User: The target is an archaeal PIN domain-containing protein: MKLIVDANILFAGLIKEGSTAELLISDKLQLFAPEFLFAEFTKYKDVILRKTHRNEEEFNNFLETLKEQISVVPKKEITPFMDEADKISPDPKDTIYLALAIALKSNIWSNDGKLKQGQDKITIYSTVELIKKTNIIKTNL

The starting antibody Fv is: VH: QITLKESGPTLVKPTQTLTLTCTFSGFSRGTTLVEDSWIRQPPGKALEWLALIQGDDKKSNNPSLKSRLTVTKDTSKNQVVLTMTNMDPVDTATYYCARWNLIQQKQYWGQGTLVTVSS VL: DIQMTQSPSSLSTSVGDRVTITCRASQGILSEAAWYQQKPGKAPKLLIYEGDRLQSGVASRFSGSGSGTDFTFTISSLQPEDVATYFCQQYLTYPYTFGQGTKLEIK

Here is the predicted structure of the unmutated complex.
């Protein structure tokens, strides 16, 4: 399953062990993001370290694991779709993620309610919905 | 407008290792958003996906063959290479390489190469 | 692995007829289904992706529908050049898997 992931999903995976972390490393998901995803994620490094009581080495190891799991897309490959995405985007911060979704004809993994409710052209899966979709695939074995 | 061509031996003996090369030529836009796959088709049978390598070098192999398959990429030669160990007569098939451009949703296929495995 | 069960295995019909081929996935694949045409001695050609999206440069008489587990491929009016074998494929999860094919012939 090809999905676009936002930085808050990465943040949730590091803060709390569980379903988000398991999904982030799942071989059933092919994860994509804009090239500056990890720069956005790293913006919260100090907050993350305080909340998780993790050291910098643990943070860096998680970051390197995510870089192996997530395919980062250069901005130049997304730019041609930005005008179309802007027409449907509920918030300027979402436009690049929507542009990438249009380019890949793919869905977004995000818990952002405004993004989910503010447009209907791209399917937005919450973590709960994605767990259910993954279990549906498993239960058909 | 890209062209793919499979090259390698057309006859191998049982237990030998098969090496096939897919060479890309023609105009191509560089992107991380491609899947370069190896697919085989035994005579008169269904297609079987073997392996792929993504534009960012991430790989996946068919689990039923995982220990026998290696896919590698040589960007300087515009080549993707399949290595398949311990060949058996049941592996006799036409082997294809293909590129799926995930942005354009276009597929490019080689013409295929028949590999016969026999003593 | 997700199995793709295709029906019928062969079909013989007349020029101008409507052709329908079905494919069932062993588990849900959302809309991640493709349809291919293959002529003897040739590589497969992608016709339909995402269950219902027509590939660029493919004739409009070809169409696809369905989601979840049940997918349908349709030729609205069969032409002589449409004699081929047709395959469905899932690409939701690895390994990607193909249907066994439908051999289409003209009476």
């Amino acid at each position: 399953m090809k999905l676009i992931v936002d930085a808050n999903i990465l943040f949730a995976g590091l803060i709390k062990e569980g379903s988000t972390a398991e999904l982030l490393i799942s071989d059933k998901l092919q994860l994509f993001a804009p090239e500056f995803l990890f720069a956005e994620f790293t913006k919260y490094k100090d907050v993350i370290l305080r909340k998780t009581h993790r050291n910098e080495e643990e943070f860096n190891n998680f970051l390197e694991t995510l870089k192996e799991q997530i395919s980062v897309v250069p901005k130049k490959e997304i730019t041609p779709f930005m005008d179309e995405a802007d027409k449907i985007s509920p918030d300027p911060k979402d436009t690049i993620y929507l542009a990438l979704a249009i380019a890949l004809k793919s869905n977004i993994w995000s818990n952002d309610g405004k993004l989910k409710q503010g447009q209907d052209k791209i399917t937005i899966y919450s973590t709960v919905e994605l767990i259910k979709k993954t279990n549906i695939i498993k239960t058909n074995l | 407008q890209i062209t793919l061509k499979e090259s390698g031996p057309t006859l191998v003996k049982p237990t030998q290792t098969l090496t096939l090369t897919c060479t890309f030529s023609g105009f191509s836009r560089g992107t991380t958003l491609v899947e370069d796959s190896w697919i085989r088709q035994p005579p008169g049978k269904a297609l079987e996906w073997l392996a792929l390598i993504q534009g960012d070098d991430k790989k996946s192999n068919n689990p039923s063959l995982k220990s026998r398959l290696t896919v590698t990429k040589d960007t300087s030669k515009n080549q993707v290479v399949l290595t398949m160990t311990n060949m058996d007569p049941v592996d006799t098939a036409t082997y294809y390489c293909a590129r799926w451009n995930l942005i354009q949703q276009k597929q490019y296929w080689g013409q295929g190469t028949l590999v016969t495995v026999s003593s | 692995d997700i199995q793709m069960t295709q029906s019928p295995s062969s079909l013989s019909t007349s020029v101008g007829d409507r052709v329908t081929i079905t494919c069932r996935a062993s588990q849900g694949i959302l809309s991640e289904a493709a349809w291919y045409q293959q002529k003897p001695g040739k590589a497969p050609k992608l016709l339909i992706y995402e269950g219902d999206r027509l590939q660029s440069g493919v004739a409009s008489r070809f169409s696809g529908s369905g989601s979840g587990t049940d997918f349908t491929f349709t030729i609205s009016s069969l032409q002589p050049e449409d004699v081929a074998t047709y395959f469905c494929q899932q690409y939701l999860t690895y390994p990607y898997t193909f249907g066994q094919g439908t051999k289409l012939e003209i009476k």

Where does it sit?

Advisor: Numbering each chain sequentially, heavy-chain Leu33 rests on a hydrophobic patch formed by target Phe32, Val73 and Leu104. Heavy-chain Thr31 hydrogen-bonds to target Glu77, heavy-chain Glu35 pairs with target Lys2, and the light chain covers target Met1. All structures and binding effects here are computed estimates, untested by experiment.

User: Characterise the binding outcome of heavy-chain G30P with L102F.

Advisor: Greatly improved predicted binding, making this the parent sequence. Heavy-chain Leu102 lies against target Lys2 and Leu104, whereas Phe102 meets target Lys2, Gln30 and Phe32, plausibly a good aromatic match. Heavy-chain Pro30 grazes target Lys76 and Glu77, where glycine has no lasting contact. The gain comes despite losing the Lys2 salt bridge, and neither substitution can take sole credit.

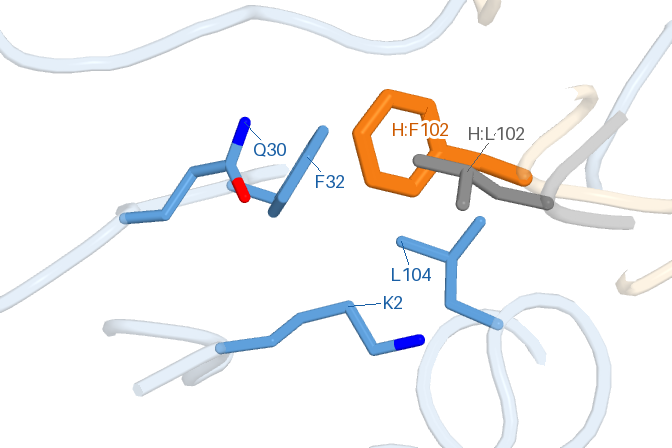
Heavy-chain L102F, old side chain gray and new orange, with target Lys2, Gln30, Phe32 and Leu104 in blue. Only one of the repeated predictions is pictured each time, with dashes for its possible hydrogen bonds; only those that persist from model to model count as bonds in the text.

User: Up, down, or flat: binding after light-chain L30R?

Advisor: Sharply down, in the prediction. Light-chain Leu30 nestles against target Met1 and Thr134, while the arginine variant cannot be placed reliably. A charged side chain probably suits this largely nonpolar contact poorly. The parent sequence stays.

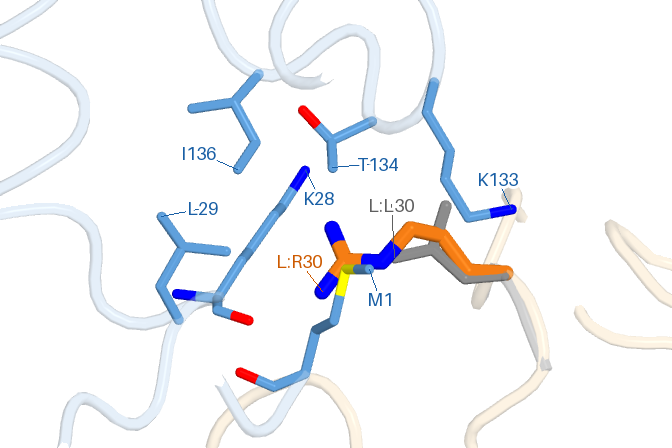
Light-chain L30R overlaid on the parent pose, with target residues including Met1, Lys28, Lys133 and Thr134.

User: Would heavy-chain Q54H with light-chain L92I be considered affinity-maturing?

Advisor: No, it severely erodes predicted affinity and is dropped. In the parent sequence, heavy-chain Gln54 skims target Gln30 and Ser71, and light-chain Leu92 leans on target Lys28. The variant has no dependable pose, so contacts cannot assign blame.

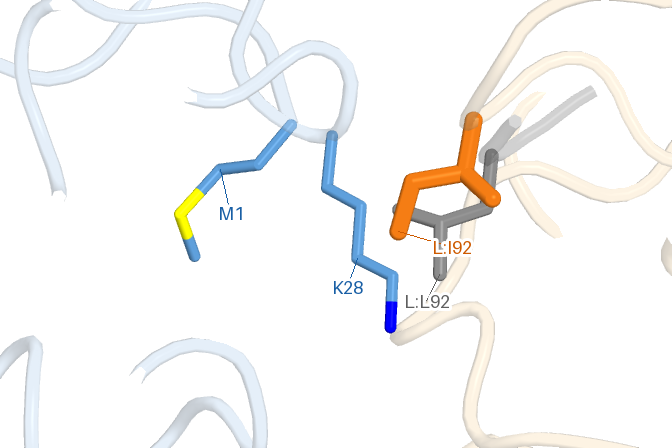
Light-chain L92I beside target Met1 and Lys28.

User: Would the antibody bind better or worse after heavy-chain S60A?

Advisor: Better, as modelled, and it carries forward. Neither serine nor alanine holds a target contact. Elsewhere, target Lys2 gains a hydrogen bond from heavy-chain Gln105 and a salt bridge from light-chain Glu50, suggesting an indirect effect on how the loops settle.

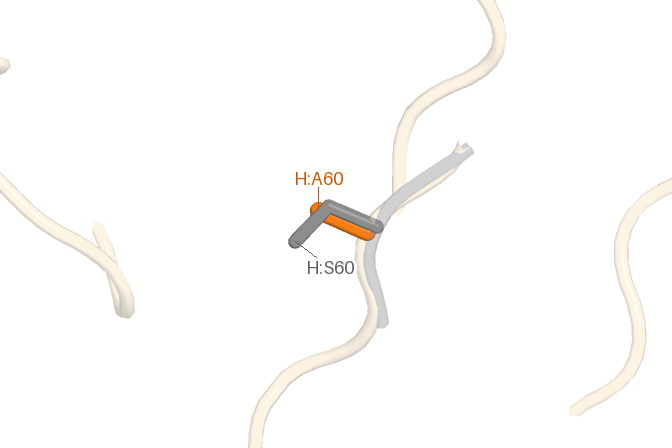
Heavy-chain S60A, with no target residue close enough to draw.

User: Tag the heavy-chain I103V, light-chain L92V variant: better, worse or tie.

Advisor: Worse, by prediction, so the parent sequence stands. Heavy-chain residue 103 only brushes the surface around target Ala103 either way, and light-chain Val92 keeps leucine's contact with target Lys28. Heavy-chain Thr32 gains hydrogen bonds to target Glu77, but heavy-chain Leu33 trades target Phe32 for Leu104 and the new bonds to target Lys2 disappear. Together, those losses may outweigh the gains.

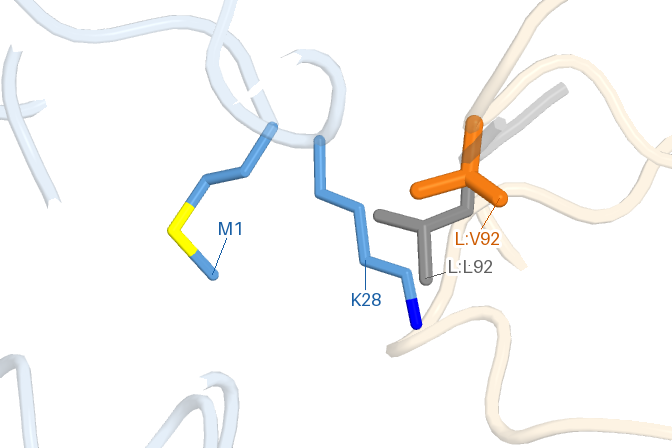
Light-chain L92V beside target Met1 and Lys28.

User: Characterise the outcome of light-chain E32D with L92F.

Advisor: Heavily impaired predicted binding, and the pair is discarded. Light-chain Glu32 and Leu92 rest on target Met1 and Lys28 respectively, but the variant finds no convincing placement. The phenyl ring may be too bulky, though this round cannot separate the substitutions.

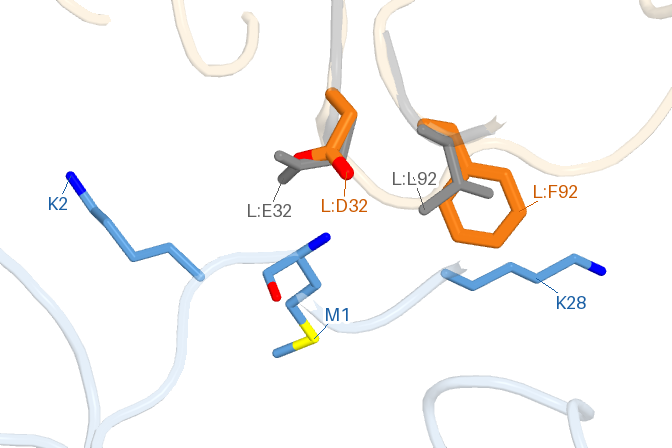
Light-chain L92F and E32D overlaid on the parent pose, with target Met1, Lys2 and Lys28.

User: Up, down, or flat after light-chain E32D with L92V?

Advisor: Predicted binding is up, giving a new parent sequence. The shorter light-chain Asp32 replaces packing against target Met1 with a hydrogen bond to its backbone, while light-chain Val92 stays on target Lys28. The light-chain Gly28 backbone now bonds to that lysine, and heavy-chain Thr32 to target Glu77. Each substitution also appears in a losing pair, so the combination seems to matter.

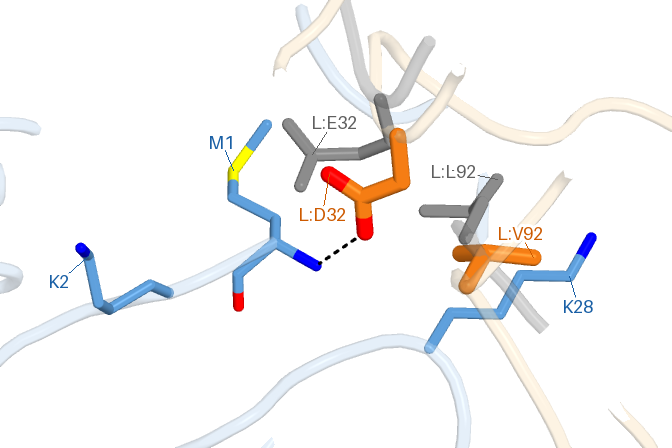
Light-chain L92V and E32D with target Met1, Lys2 and Lys28.

User: Would light-chain R53K with T93V mature affinity?

Advisor: No, it erodes computed affinity and is not kept. Light-chain Lys53 loses arginine's faint contact with target Lys105. Light-chain Val93, lacking threonine's hydroxyl, gives up a hydrogen bond to target Asp27 and instead lies against target Asp27 and Lys28. Either change could contribute.

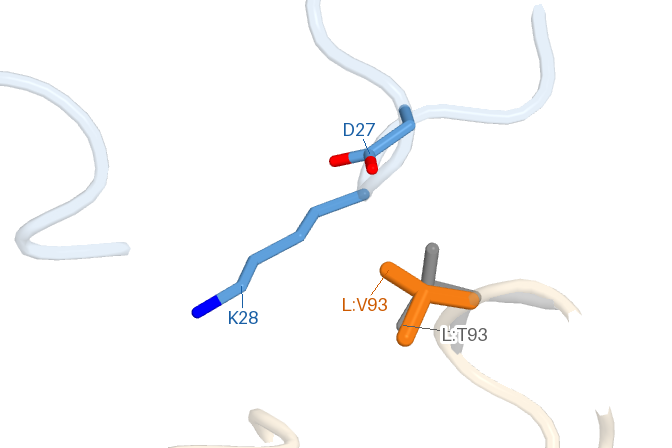
Light-chain T93V beside target Asp27 and Lys28.

User: Better or worse after light-chain T93V with Y94K?

Advisor: Better, the prediction says, and both join the parent sequence. Light-chain Val93 makes the same exchange as before, and neither tyrosine nor lysine at light-chain 94 steadily engages the target. Valine is evidently acceptable here, but the contacts do not explain the reversal.

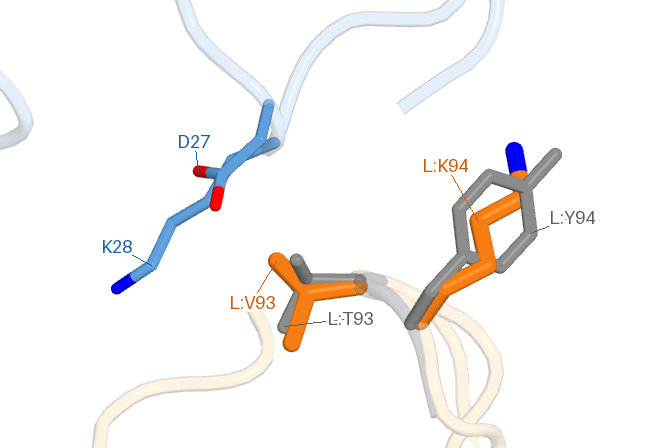
Light-chain T93V and Y94K with target Asp27 and Lys28.

User: Tag heavy-chain T32V with light-chain D32Y: better, worse or tie.

Advisor: Far worse, as computed, so neither stays. Heavy-chain Val32 touches target Pro74 and retains its backbone bond to target Glu77, but loses threonine's side-chain bond. Light-chain Tyr32 covers target Met1 and bonds to the backbone of Lys2 instead of Met1. Target Lys2 also loses heavy-chain Gln105 and light-chain Glu50. Disturbing both polar regions together may be the cost.

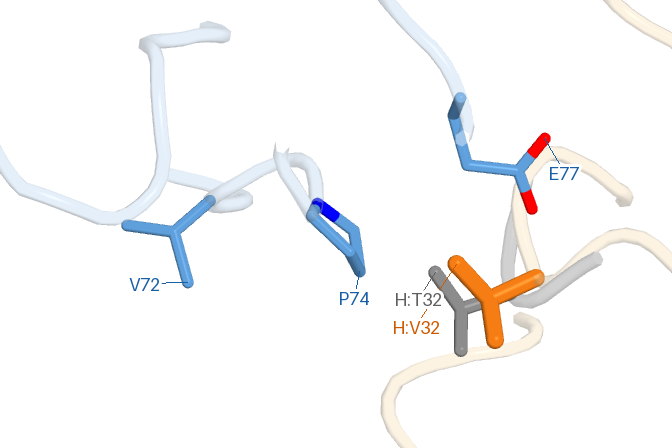
Heavy-chain T32V with target Val72, Pro74 and Glu77.

User: Characterise the outcome of heavy-chain P30H with light-chain R53Q.

Advisor: Essentially unchanged predicted binding, and the parent sequence remains. Heavy-chain His30 grazes target Glu77 as proline does, and light-chain Gln53 loses a marginal contact with target Lys105. Both positions appear peripheral.

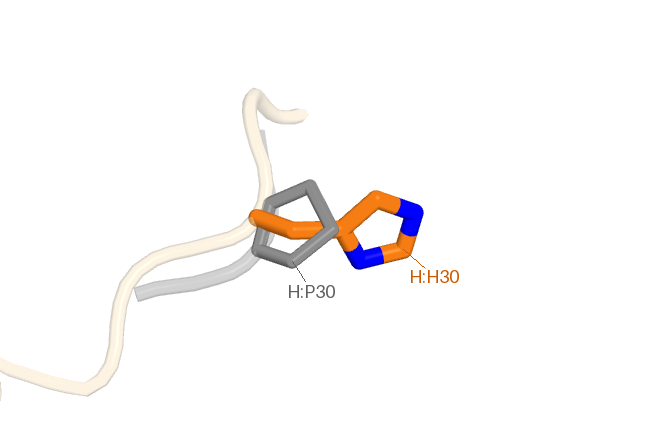
Heavy-chain P30H, with no target residue near enough to draw.

User: Up, down, or flat after heavy-chain D56L with I103L?

Advisor: Flat, as modelled, so neither is adopted. Heavy-chain Leu56 loses aspartate's slight touch on target Ser71, and heavy-chain Leu103 sits against target Ala103 like isoleucine. Heavy-chain Gln54 gains hydrogen bonds to target Gln30 and Ser71, perhaps offsetting the lost backbone bond from heavy-chain Thr32 to target Glu77.

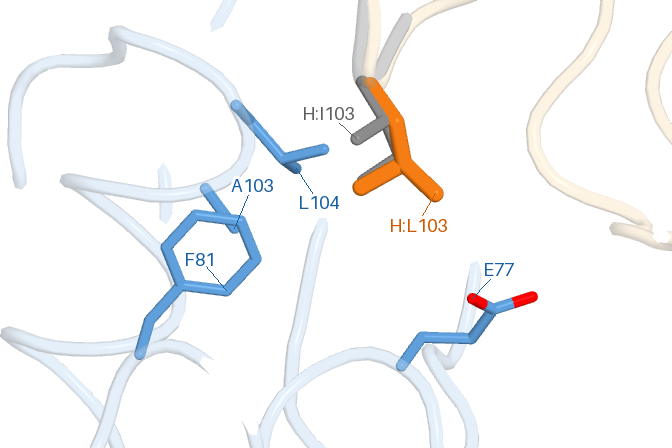
Heavy-chain I103L with target Glu77, Phe81, Ala103 and Leu104.

User: Is heavy-chain F102Y with light-chain L30F affinity-maturing?

Advisor: No, expected affinity stays about flat, and the parent sequence holds. Heavy-chain Tyr102 preserves the ring's contacts with target Gln30 and Phe32 and adds a hydrogen bond to that glutamine. Light-chain Phe30 extends beyond target Met1 and Thr134 to Lys28 and Ile136. Lost hydrogen bonds to target Lys2 and Lys28 may cancel these additions.

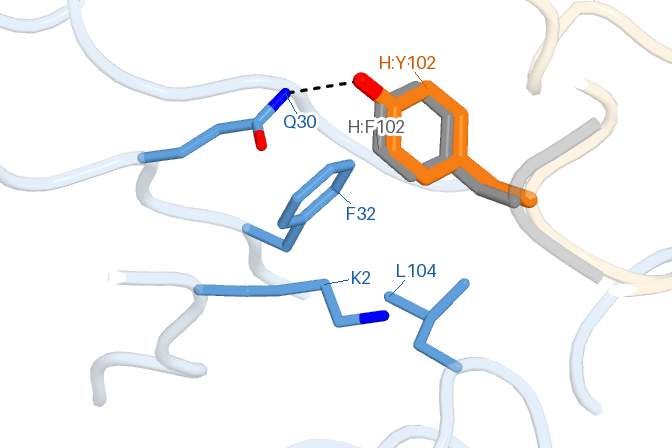
Heavy-chain F102Y with target Lys2, Gln30, Phe32 and Leu104.

User: Better or worse after light-chain D32E with P95T?

Advisor: Neither, predicted binding is similar, so the pair is left out. Light-chain Glu32 returns to packing against target Met1 rather than bonding to its backbone, and light-chain 95 has no stable contact either way. Target Lys2 loses heavy-chain Gln105 and light-chain Glu50. Possibly compensating, heavy-chain Leu33 reaches target Leu104 and light-chain Gln27 bonds to target Lys28.

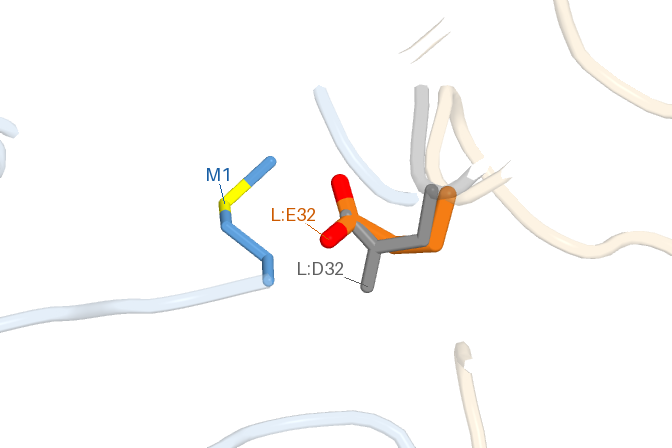
Light-chain D32E beside target Met1.

User: Which design comes out best?

Advisor: The parent sequence from round nine: VH: QITLKESGPTLVKPTQTLTLTCTFSGFSRPTTLVEDSWIRQPPGKALEWLALIQGDDKKANNPSLKSRLTVTKDTSKNQVVLTMTNMDPVDTATYYCARWNFIQQKQYWGQGTLVTVSS VL: DIQMTQSPSSLSTSVGDRVTITCRASQGILSDAAWYQQKPGKAPKLLIYEGDRLQSGVASRFSGSGSGTDFTFTISSLQPEDVATYFCQQYVVKPYTFGQGTKLEIK

It carries heavy-chain G30P, S60A and L102F, plus light-chain E32D, L92V, T93V and Y94K. It is predicted to bind far better than the start, with a confidently modelled interface.

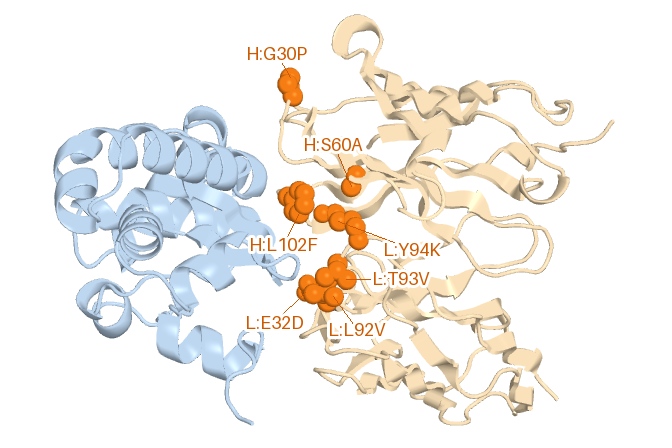
The final complex, target pale blue and binder pale orange, with side chains that differ from the start as orange spheres.

User: What does this target want from a binder?

Advisor: The predictions favor hydrophobic cover for target Phe32, supplied by heavy-chain Leu33 and an aromatic ring at heavy-chain 102. They also favor a nonpolar light-chain 30 against target Met1 and Thr134 and, with suitable accompanying substitutions, compact valines at light-chain 92 and 93 beside target Lys28.

Polar partners complete the interface: heavy-chain Thr31 and Thr32 for target Glu77, heavy-chain Lys58 for the target backbone at Lys67 and Ile70, and an acidic light-chain 32 at target Met1. Heavy-chain Gln105 and light-chain Glu50 hold target Lys2, although one variant ties without those bonds.

The clearest thing to avoid is arginine at light-chain 30. Isoleucine or phenylalanine at light-chain 92, tyrosine at light-chain 32 and valine at heavy-chain 32 are also suspect, though their large predicted losses come only from paired substitutions.